# Reading a Minibinder Interface on a Bacilli Carbohydrate-Binding Protein

The target is a carbohydrate-binding protein from Bacilli, and the sequence shown may be just one domain of it. The binder is an 84-residue minibinder. Nothing here was measured in a lab: the structures are computed, and each effect is called from how a structure prediction model rates the interface.

Target sequence: MQIELSIINQENEVVMCSSGVDEAVLATKKYAFQAGDKFKVVTAEKQLVYVQLDNALGSSLVYLSKGEWVYEIPTTEKLREAYPPAAFLDEKHYFFVRKAFAEEQTSYRNWALNPHDQKDVANVYPHAYANVETRNDATFFARNAIDGILANRDHGSYPYQSWGINQQKDAEITIDFGREVELDKLGLVLRADFPHDSYWKQVTIAFSDGSEEIFTTSDAIATQYFTFSPRTVTTATLKQLIKAEDESPFPALTQIELFGYQKL

Starting binder: SPFNLDESAELDEAEAEEMIDYLNELAAEFGLDIDYTIDELADPYTLMDYYYAHNKAAHAAGDDELAEEIKIMFKRLRRFFARR

This is the structural model for those sequences.
């Protein structure tokens, strides 16, 4: 499979590019990212790729349903607050994309994990979106709940970013897998820091097949795990978040994890 | 800090105003352009942002002990507003 990897600027001009069969590497010693700069990844349709777009980001498996991915490089201070401080900084960069191995496509794993997810991305999965994000602030975006960062004992910027619900009682977050996955386990990490040290005592997870599960949840600092009967779905939605009755007004979600197998 | 560092200790309105005055003075010492009244801080979003500004400034100064004292003061203020 031909893979193309490029940096394009605000005017969609190619700054640099690389291509290869099943793998593409792009590297430089002399380029500072500018406002409006993007990565572009081009593959065949319906491909799972292993990717790392910066050494400061976690590597991940990303599903490209249409074989095209435009990644908006965060360059403003506000956007960068949800990213490792070293990400996309200075002039030396290394970017890697390859076709996923058969073992990576067939393994039991967290299929919600995507450090490379972004708020408005299309046809790139897993993708998190929500009906609310506190003050539309990057440190409260839905993508933060699937970025793989479990740190929850302090507030604000990286590594403590979360999905914030702005006290909205009907808040929902959806994970779109972009294809069928068979899931049997949920993981939740709640924020545990002042002033986000409230929690939900009950949550509902709803699936694209019309099924639901209701779980009693606690103020545990560590990941809470819940098993359920396997089901094949394309989306999962966390909703009906019942807040504990305490003095803390701002419960928030550090991570949601969804475990199982890809259906190929 | 001139305040009791027992986060369970309650504040009356006069004590809360003294603590807010102290926090406003501390913000000025950090060079922050923030100065809130007790009525403004009754809004939980304003109280949260006020905390963030102080916490960020204390950590930037490398003063982890002050950051912890600030957190205790803000926990006491949150309880005061919840019961007001």
């Amino acid at each position: 499979m031909q893979i193309e990897l490029s940096i394009i600027n605000q005017e969609n001009e190619v700054v640099m590019c690389s291509s290869g069969v099943d793998e593409a590497v792009l590297a430089t010693k002399k380029y500072a990212f500018q406002a409006g700069d993007k990565f572009k990844v081009v593959t065949a349709e319906k491909q799972l790729v292993y990717v790392q777009l910066d050494n400061a980001l976690g590597s991940s498996l990303v599903y490209l349903s249409k074989g095209e991915w435009v990644y908006e490089i965060p360059t403003t201070e506000k956007l960068r607050e949800a990213y490792p401080p070293a990400a996309f900084l200075d002039e030396k960069h290394y970017f890697f994309v390859r076709k996923a191995f058969a073992e990576e496509q067939t393994s039991y794993r967290n299929w919600a994990l995507n450090p490379h997810d972004q708020k408005d991305v299309a046809n790139v999965y897993p993708h998190a979106y929500a009906n609310v994000e506190t003050r539309n602030d990057a440190t409260f975006f839905a993508r933060n709940a699937i970025d793989g960062i479990l740190a929850n004992r302090d507030h604000g910027s990286y590594p403590y970013q979360s999905w914030g619900i702005n006290q909205q009682k009907d808040a929902e977050i959806t994970i779109d897998f972009g294809r069928e996955v068979e899931l049997d386990k949920l993981g939740l990490v709640l924020r545990a820091d002042f002033p986000h040290d409230s929690y939900w005592k009950q949550v509902t997870i709803a699936f694209s097949d019309g099924s639901e599960e209701i779980f009693t949840t606690s103020d545990a600092i560590a990941t809470q795990y819940f098993t359920f009967s396997p089901r094949t779905v394309t989306t999962a939605t966390l909703k009906q978040l019942i807040k504990a009755e305490d003095e803390s007004p701002f419960p928030a979600l550090t991570q949601i994890e969804l475990f199982g197998y890809q259906k190929l | 800090s001139p305040f009791n560092l027992d986060e369970s200790a309650e504040l009356d309105e006069a004590e809360a105003e003294e603590m807010i005055d102290y926090l406003n003075e501390l913000a000025a010492e950090f060079g922050l352009d923030i100065d809130y009244t007790i009525d403004e801080l009754a809004d939980p979003y304003t109280l949260m942002d006020y905390y963030y500004a102080h916490n960020k400034a204390a950590h930037a100064a490398g003063d982890d002990e002050l950051a912890e004292e600030i957190k205790i003061m803000f926990k006491r203020l949150r309880r005061f507003f919840a019961r007001r």

The binder meets the target mainly through its third and fourth helices. In the starting model, helix 3 places Pro44, Tyr45, Met48, Asp49, Tyr51, Tyr52 and Asn55 against target loops that include Arg135, His155, Asn166, Pro195 and Phe250. Helix 4 adds Lys71, Phe74, Lys75, Arg78 and Arg79, which lie near the target's Phe194 and Glu247. Changes are tried in pairs on the current lead, and a pair is carried forward only if it is predicted to improve binding.

## Arg135 and the Phe194 surface

Does changing Asp49 to Gln and Phe74 to Tyr cost us anything in binding to the target? Yes, a large loss is predicted, and the lead stays as it is. In the lead, binder Asp49 forms a salt bridge with target Arg135, while binder Phe74 lies against target Phe194. With both changes, the model finds no dependable docked arrangement. Gln has no charge to pair with Arg135, which may be part of the problem, but the trial can't separate the two changes.

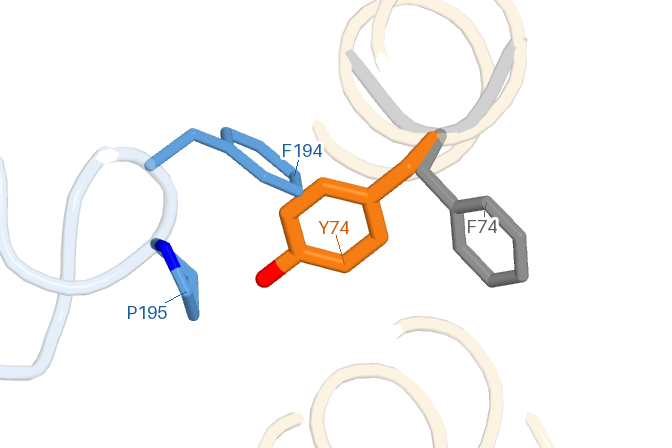
Phe74 to Tyr, laid onto the earlier design's pose, near target Phe194 and Pro195; the old side chain is gray, the new one orange and the target residues blue. Each close-up shows one of several predicted models, with close polar atoms joined by dashes; the text counts only contacts that most of the models share.

If the variant with Asp49 to Gln and Lys71 to Asp were made, would it lose grip on the target? Yes, its grip is predicted to loosen greatly, so neither change is kept. Asp49 again gives up its charge partner, target Arg135. Lys71 normally lays its long chain along target Phe194, and the shorter Asp probably offers less to cover that ring. Once more there is no trustworthy pose, and the blame can't be divided.

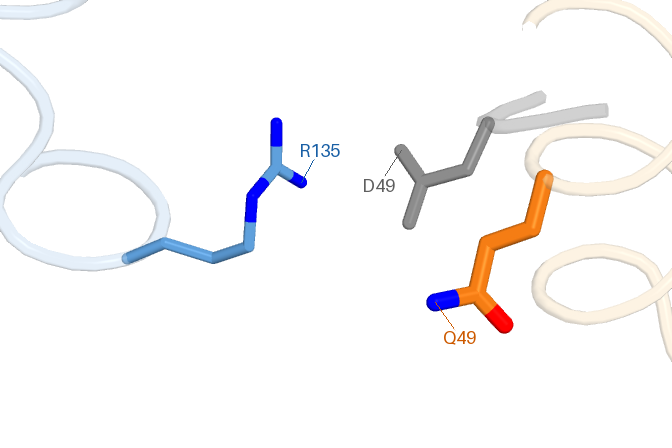
Asp49 to Gln, with target Arg135.

Is the pair Tyr52 to Phe and Lys71 to Leu an upgrade over the current lead for binding? No, it's a sideways move by prediction, and the lead is unchanged. Phe52 still sits against target His155 and also reaches Pro195 and His196. Leu71 keeps the contact with target Phe194, while the neighboring binder Tyr51 gives up Pro195. Both replacements are greasy enough to suit these surfaces, which may be why little changes.

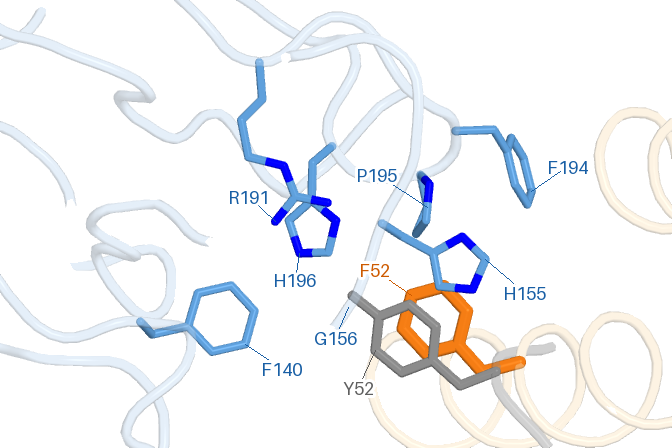
Tyr52 to Phe, among target residues including His155, Pro195 and His196.

## From Phe250 across to His155

What's the binding verdict on Pro44 to Ala with Arg79 to Asn? Unfavorable: weaker binding is predicted, and the pair is dropped. In the lead, binder Pro44 rests on target Phe250, and binder Arg79 forms a salt bridge with target Glu247. The variant has no reliable pose in which to trace either contact. Asn can't replace the positive charge facing Glu247, a plausible contributor, though the trial doesn't isolate it.

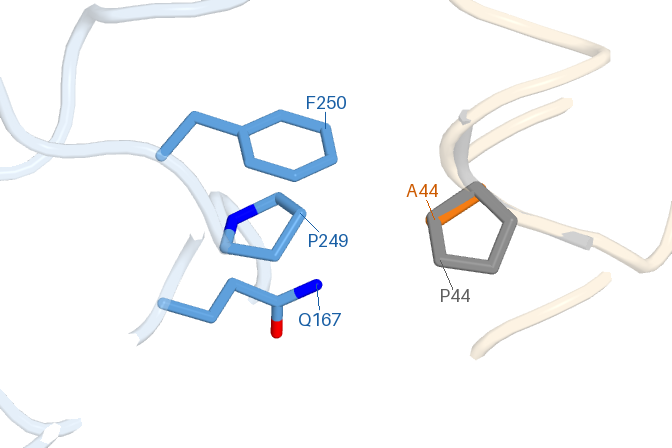
Pro44 to Ala, near target Gln167, Pro249 and Phe250.

Does changing Tyr45 to Gln and Tyr52 to Asn compromise binding relative to the current lead? Yes, it's predicted to compromise it, and the lead stands. Binder Tyr45 hydrogen-bonds with target Asn166 and Gln167 and also lies against Phe250; binder Tyr52 covers target His155. Both replacements are polar but lack an aromatic ring, so they probably cover these surfaces less well. The model doesn't settle on a pose that would show what remains.

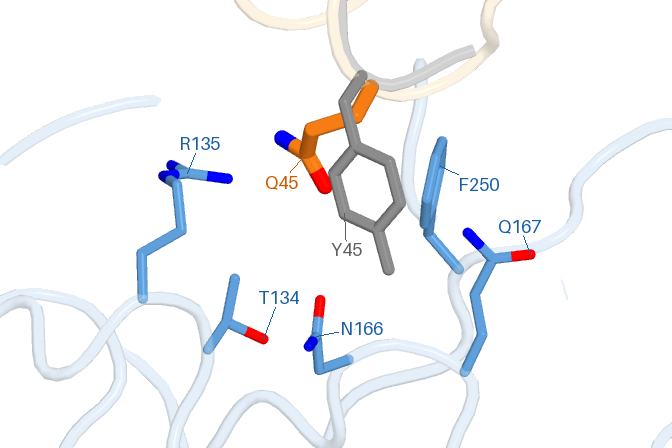
Tyr45 to Gln, near target Arg135, Asn166, Gln167 and Phe250.

Does changing Asp35 to Ser and Tyr52 to Thr cost us anything in binding to the target? No, it gains binding by a large predicted margin, and both changes are carried forward. Asp35 sits in a binder loop and has no steady contact with the target, before or after. Thr52 still touches target His155 and now hydrogen-bonds to it. That one added bond hardly accounts for so large a gain, and the contacts don't show which change matters more.

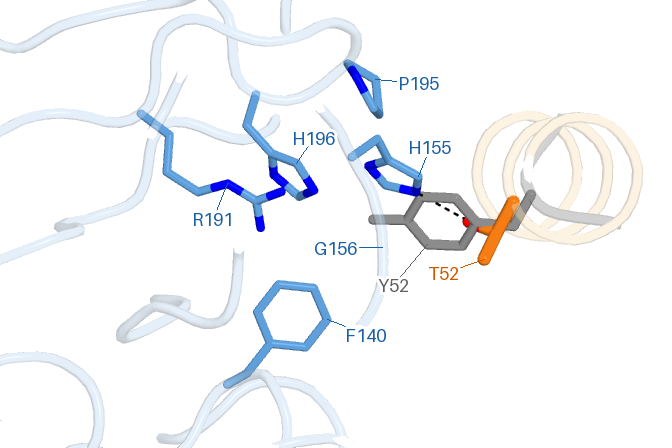
Tyr52 to Thr, among target residues including His155, Pro195 and His196.

## Gln167, Glu247 and Asp154

If the variant with Tyr45 to Thr and Asn55 to Leu were made, would it lose grip on the target? Yes, its grip is predicted to loosen greatly, and the lead is kept. Tyr45 spans target Arg135, Gln167 and Phe250 and hydrogen-bonds with Asn166 and Gln167. Thr45 only grazes the first three and makes none of those bonds, probably because it is too small. Leu55 gains contact with target Asp154, and binder Arg78 gains a salt bridge with Glu247, yet neither rescues the prediction.

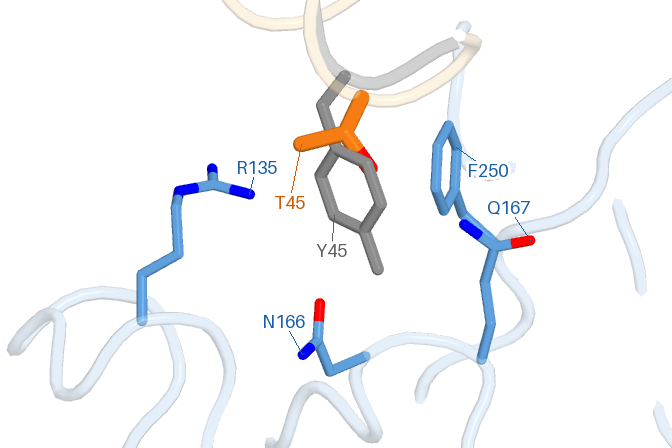
Tyr45 to Thr, near target Arg135, Asn166, Gln167 and Phe250.

Is the pair Arg79 to Asp and Ala82 to Leu an upgrade over the current lead for binding? No, it's predicted to be a large downgrade, so it goes no further. Arg79 loses its salt bridge with target Glu247, and Asp79 finds no steady partner. Two negative charges would tend to repel here, a likely part of the loss. Leu82 does settle against Glu247, but binder Arg78 gives up its contact with target Ser248.

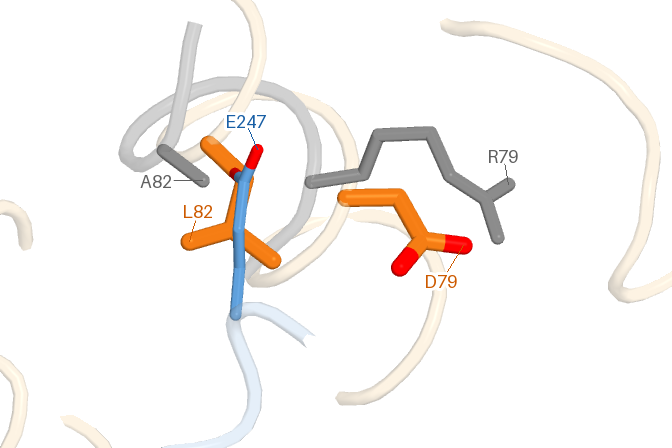
Arg79 to Asp and Ala82 to Leu, with target Glu247.

What's the binding verdict on His59 to Tyr with Lys71 to Ser? Indifferent: no real change is predicted, and the lead stays put. Tyr59 gains a hydrogen bond and closer contact with target Asp154, where His59 made only a light touch. Ser71, being short, merely brushes target Phe194. Nearby, binder Leu47 picks up Phe194 while Tyr51 loses Pro195. These gains and losses may offset one another.

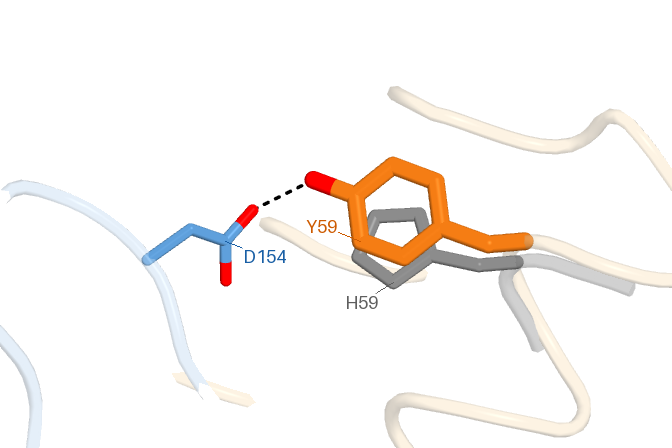
His59 to Tyr, with target Asp154.

## The His155 loop and the helix beside it

Does changing Ala9 to Ser and Thr52 to Tyr compromise binding relative to the current lead? No, it's a plain predicted improvement, and the pair becomes part of the lead. Position 9, in a binder loop, has no steady target contact either way. Tyr52 trades Thr's hydrogen bond with target His155 for one with Glu81, and it covers His155, Gly156 and Tyr160. The larger aromatic side chain may explain some of the gain, but Ser9's share is unknown.

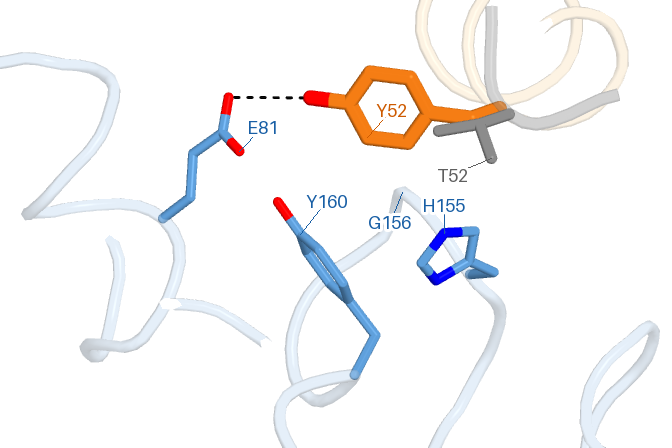
Thr52 to Tyr, with target Glu81, His155, Gly156 and Tyr160.

Does changing Lys56 to Gln and Phe74 to Lys cost us anything in binding to the target? Yes, a large loss is predicted, and the lead is unchanged. Binder Lys56 bridges two negative target residues, Glu77 and Glu81. Gln56 has no charge to offer them and rests on Gly156 instead, a likely weakness. Lys74 still touches target Phe194, but without an aromatic ring. Arg79 also loses some of its contact with Glu247.

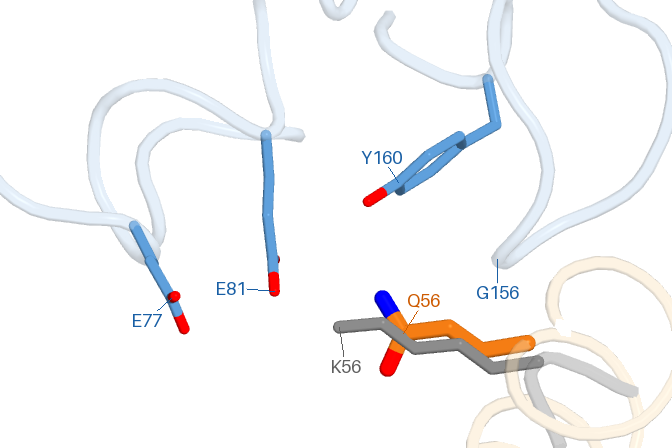
Lys56 to Gln, with target Glu77, Glu81, Gly156 and Tyr160.

If the variant with Tyr51 to Glu and Arg79 to Ser were made, would it lose grip on the target? Yes, its grip is predicted to loosen greatly, and neither change is adopted. Tyr51 rests on target Phe194 and Pro195 and hydrogen-bonds to Asp154. Glu51 keeps only faint contact with His155 and Pro195, and its negative charge probably sits poorly near Asp154. Ser79 holds a hydrogen bond to target Glu247 but not the salt bridge. New contacts from binder Met48, Asn55 and His59 don't make up the difference.

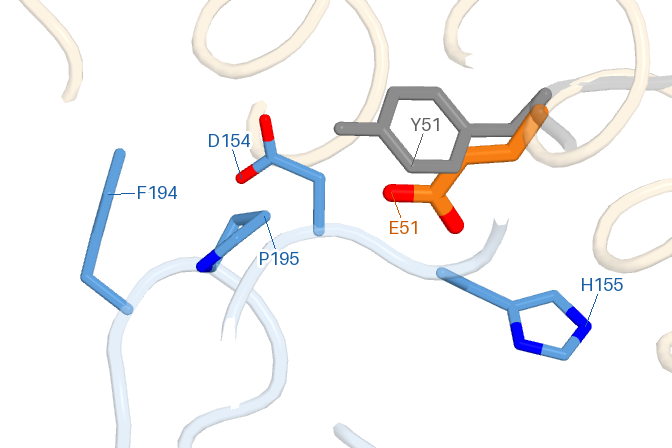
Tyr51 to Glu, with target Asp154, His155, Phe194 and Pro195.

Is the pair Pro44 to Ala and Tyr52 to Asp an upgrade over the current lead for binding? No, it's a large downgrade by prediction, and the lead holds. Ala44 still rests on target Phe250. Asp52 touches His155 but loses Gly156, Tyr160 and the hydrogen bond to Glu81, whose negative charge it would probably repel. The contacts therefore point toward position 52, though the changes aren't tested apart.

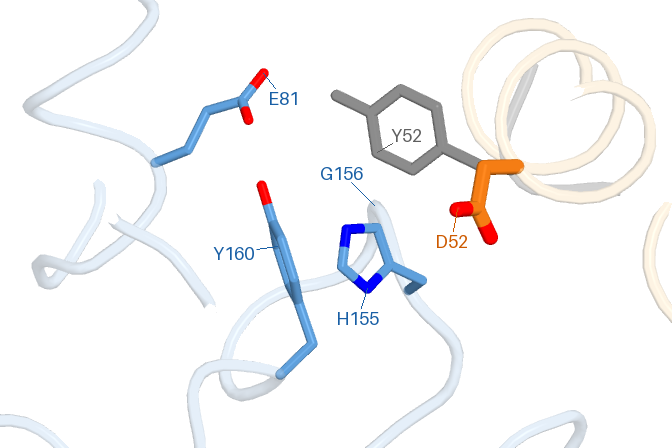
Tyr52 to Asp, with target Glu81, His155, Gly156 and Tyr160.

## Between Phe250 and Asp154

What's the binding verdict on Tyr45 to Lys with Met48 to Phe? Unfavorable: much weaker binding is predicted, and the pair is left out. Lys45 keeps a hydrogen bond to target Asn166 and contact with Phe250, but loses Arg135 and Gln167. Placing a positive charge near Arg135 is a probable drawback. Phe48 actually touches more of the target than Met48, adding Phe140 and His155, so contact count alone doesn't predict the result.

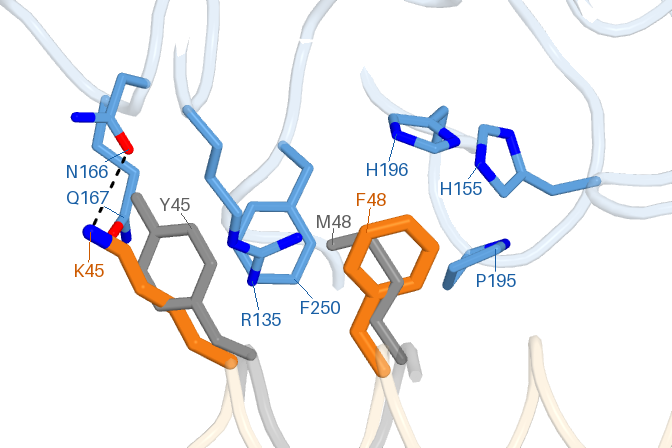
Tyr45 to Lys and Met48 to Phe, among target residues including Arg135, Gln167, Pro195 and Phe250.

Does changing Asn55 to His and Lys75 to Gln compromise binding relative to the current lead? Yes, it's predicted to compromise it severely, and the lead remains. The Asn55 side chain hydrogen-bonds to the backbone of target His155; His55 loses that bond and only skims Asp154. Gln75 still rests on Phe194. Around them, binder Tyr51 and Tyr52 lose their hydrogen bonds to Asp154 and Glu81, though Tyr52 gains one to His196. The bulkier His may disturb this close-fitting patch.

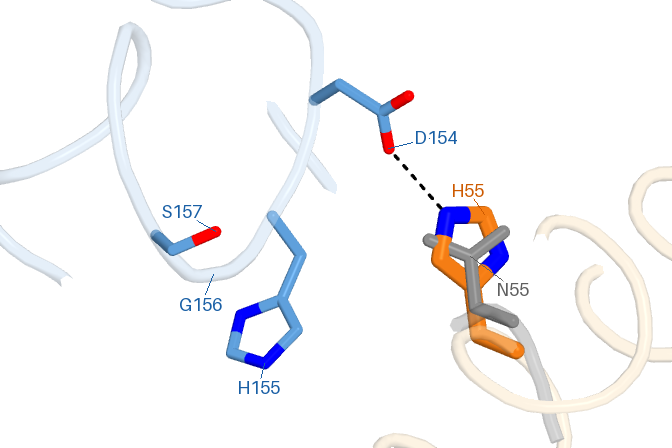
Asn55 to His, with target Asp154, His155, Gly156 and Ser157.

## The best design

The best design is the lead that gained Ser9 and Tyr52, and it is predicted to bind far better than the start. Because position 52 went from Tyr to Thr and back, only two residues differ from the starting binder: Ser9 and Ser35. Neither steadily touches the target, so the contacts don't explain directly how they help.

Best binder: SPFNLDESSELDEAEAEEMIDYLNELAAEFGLDISYTIDELADPYTLMDYYYAHNKAAHAAGDDELAEEIKIMFKRLRRFFARR

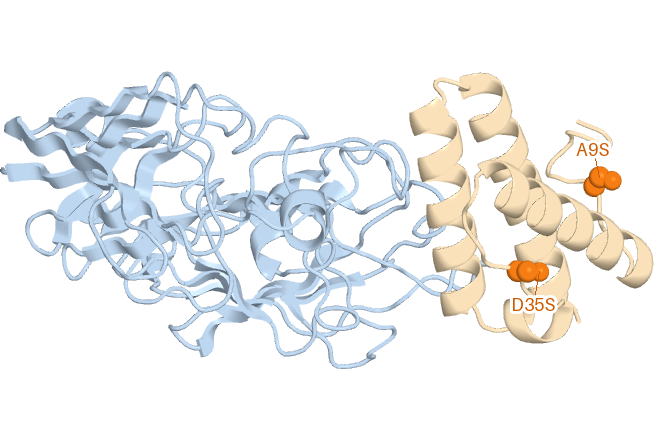
The whole final complex, with the target in pale blue, the binder in pale orange and the side chains that differ from the start as orange spheres.

## What this target wants from a binder

The predictions favor a binder with aromatic side chains on helix 3 and well-placed charges around them. Tyr45 looks hard to replace: Gln, Thr and Lys all appear in losing pairs. Tyr51 suits the Phe194 and Pro195 surface, and Glu there is best avoided. Position 52 is more forgiving, since Phe is neutral and Thr appears in a winning pair, but Asn and Asp both appear in losing ones.

Charges should oppose the target's. Asp49 faces Arg135, Lys56 faces Glu77 and Glu81, and Arg79 faces Glu247. Every replacement tried at these positions belongs to a losing pair, including three different ones for Arg79. Asn55, with its hydrogen bond to the backbone of His155, also looks worth keeping over Leu or His.

Against Phe194, position 71 tolerates Leu or Ser in neutral pairs, while Asp appears in a losing one. Phe74 is the safer choice over Tyr or Lys, though neither was tested alone. Pro44, Met48 and Lys75 remain unresolved for the same reason, as do the separate contributions of Ser9 and Ser35.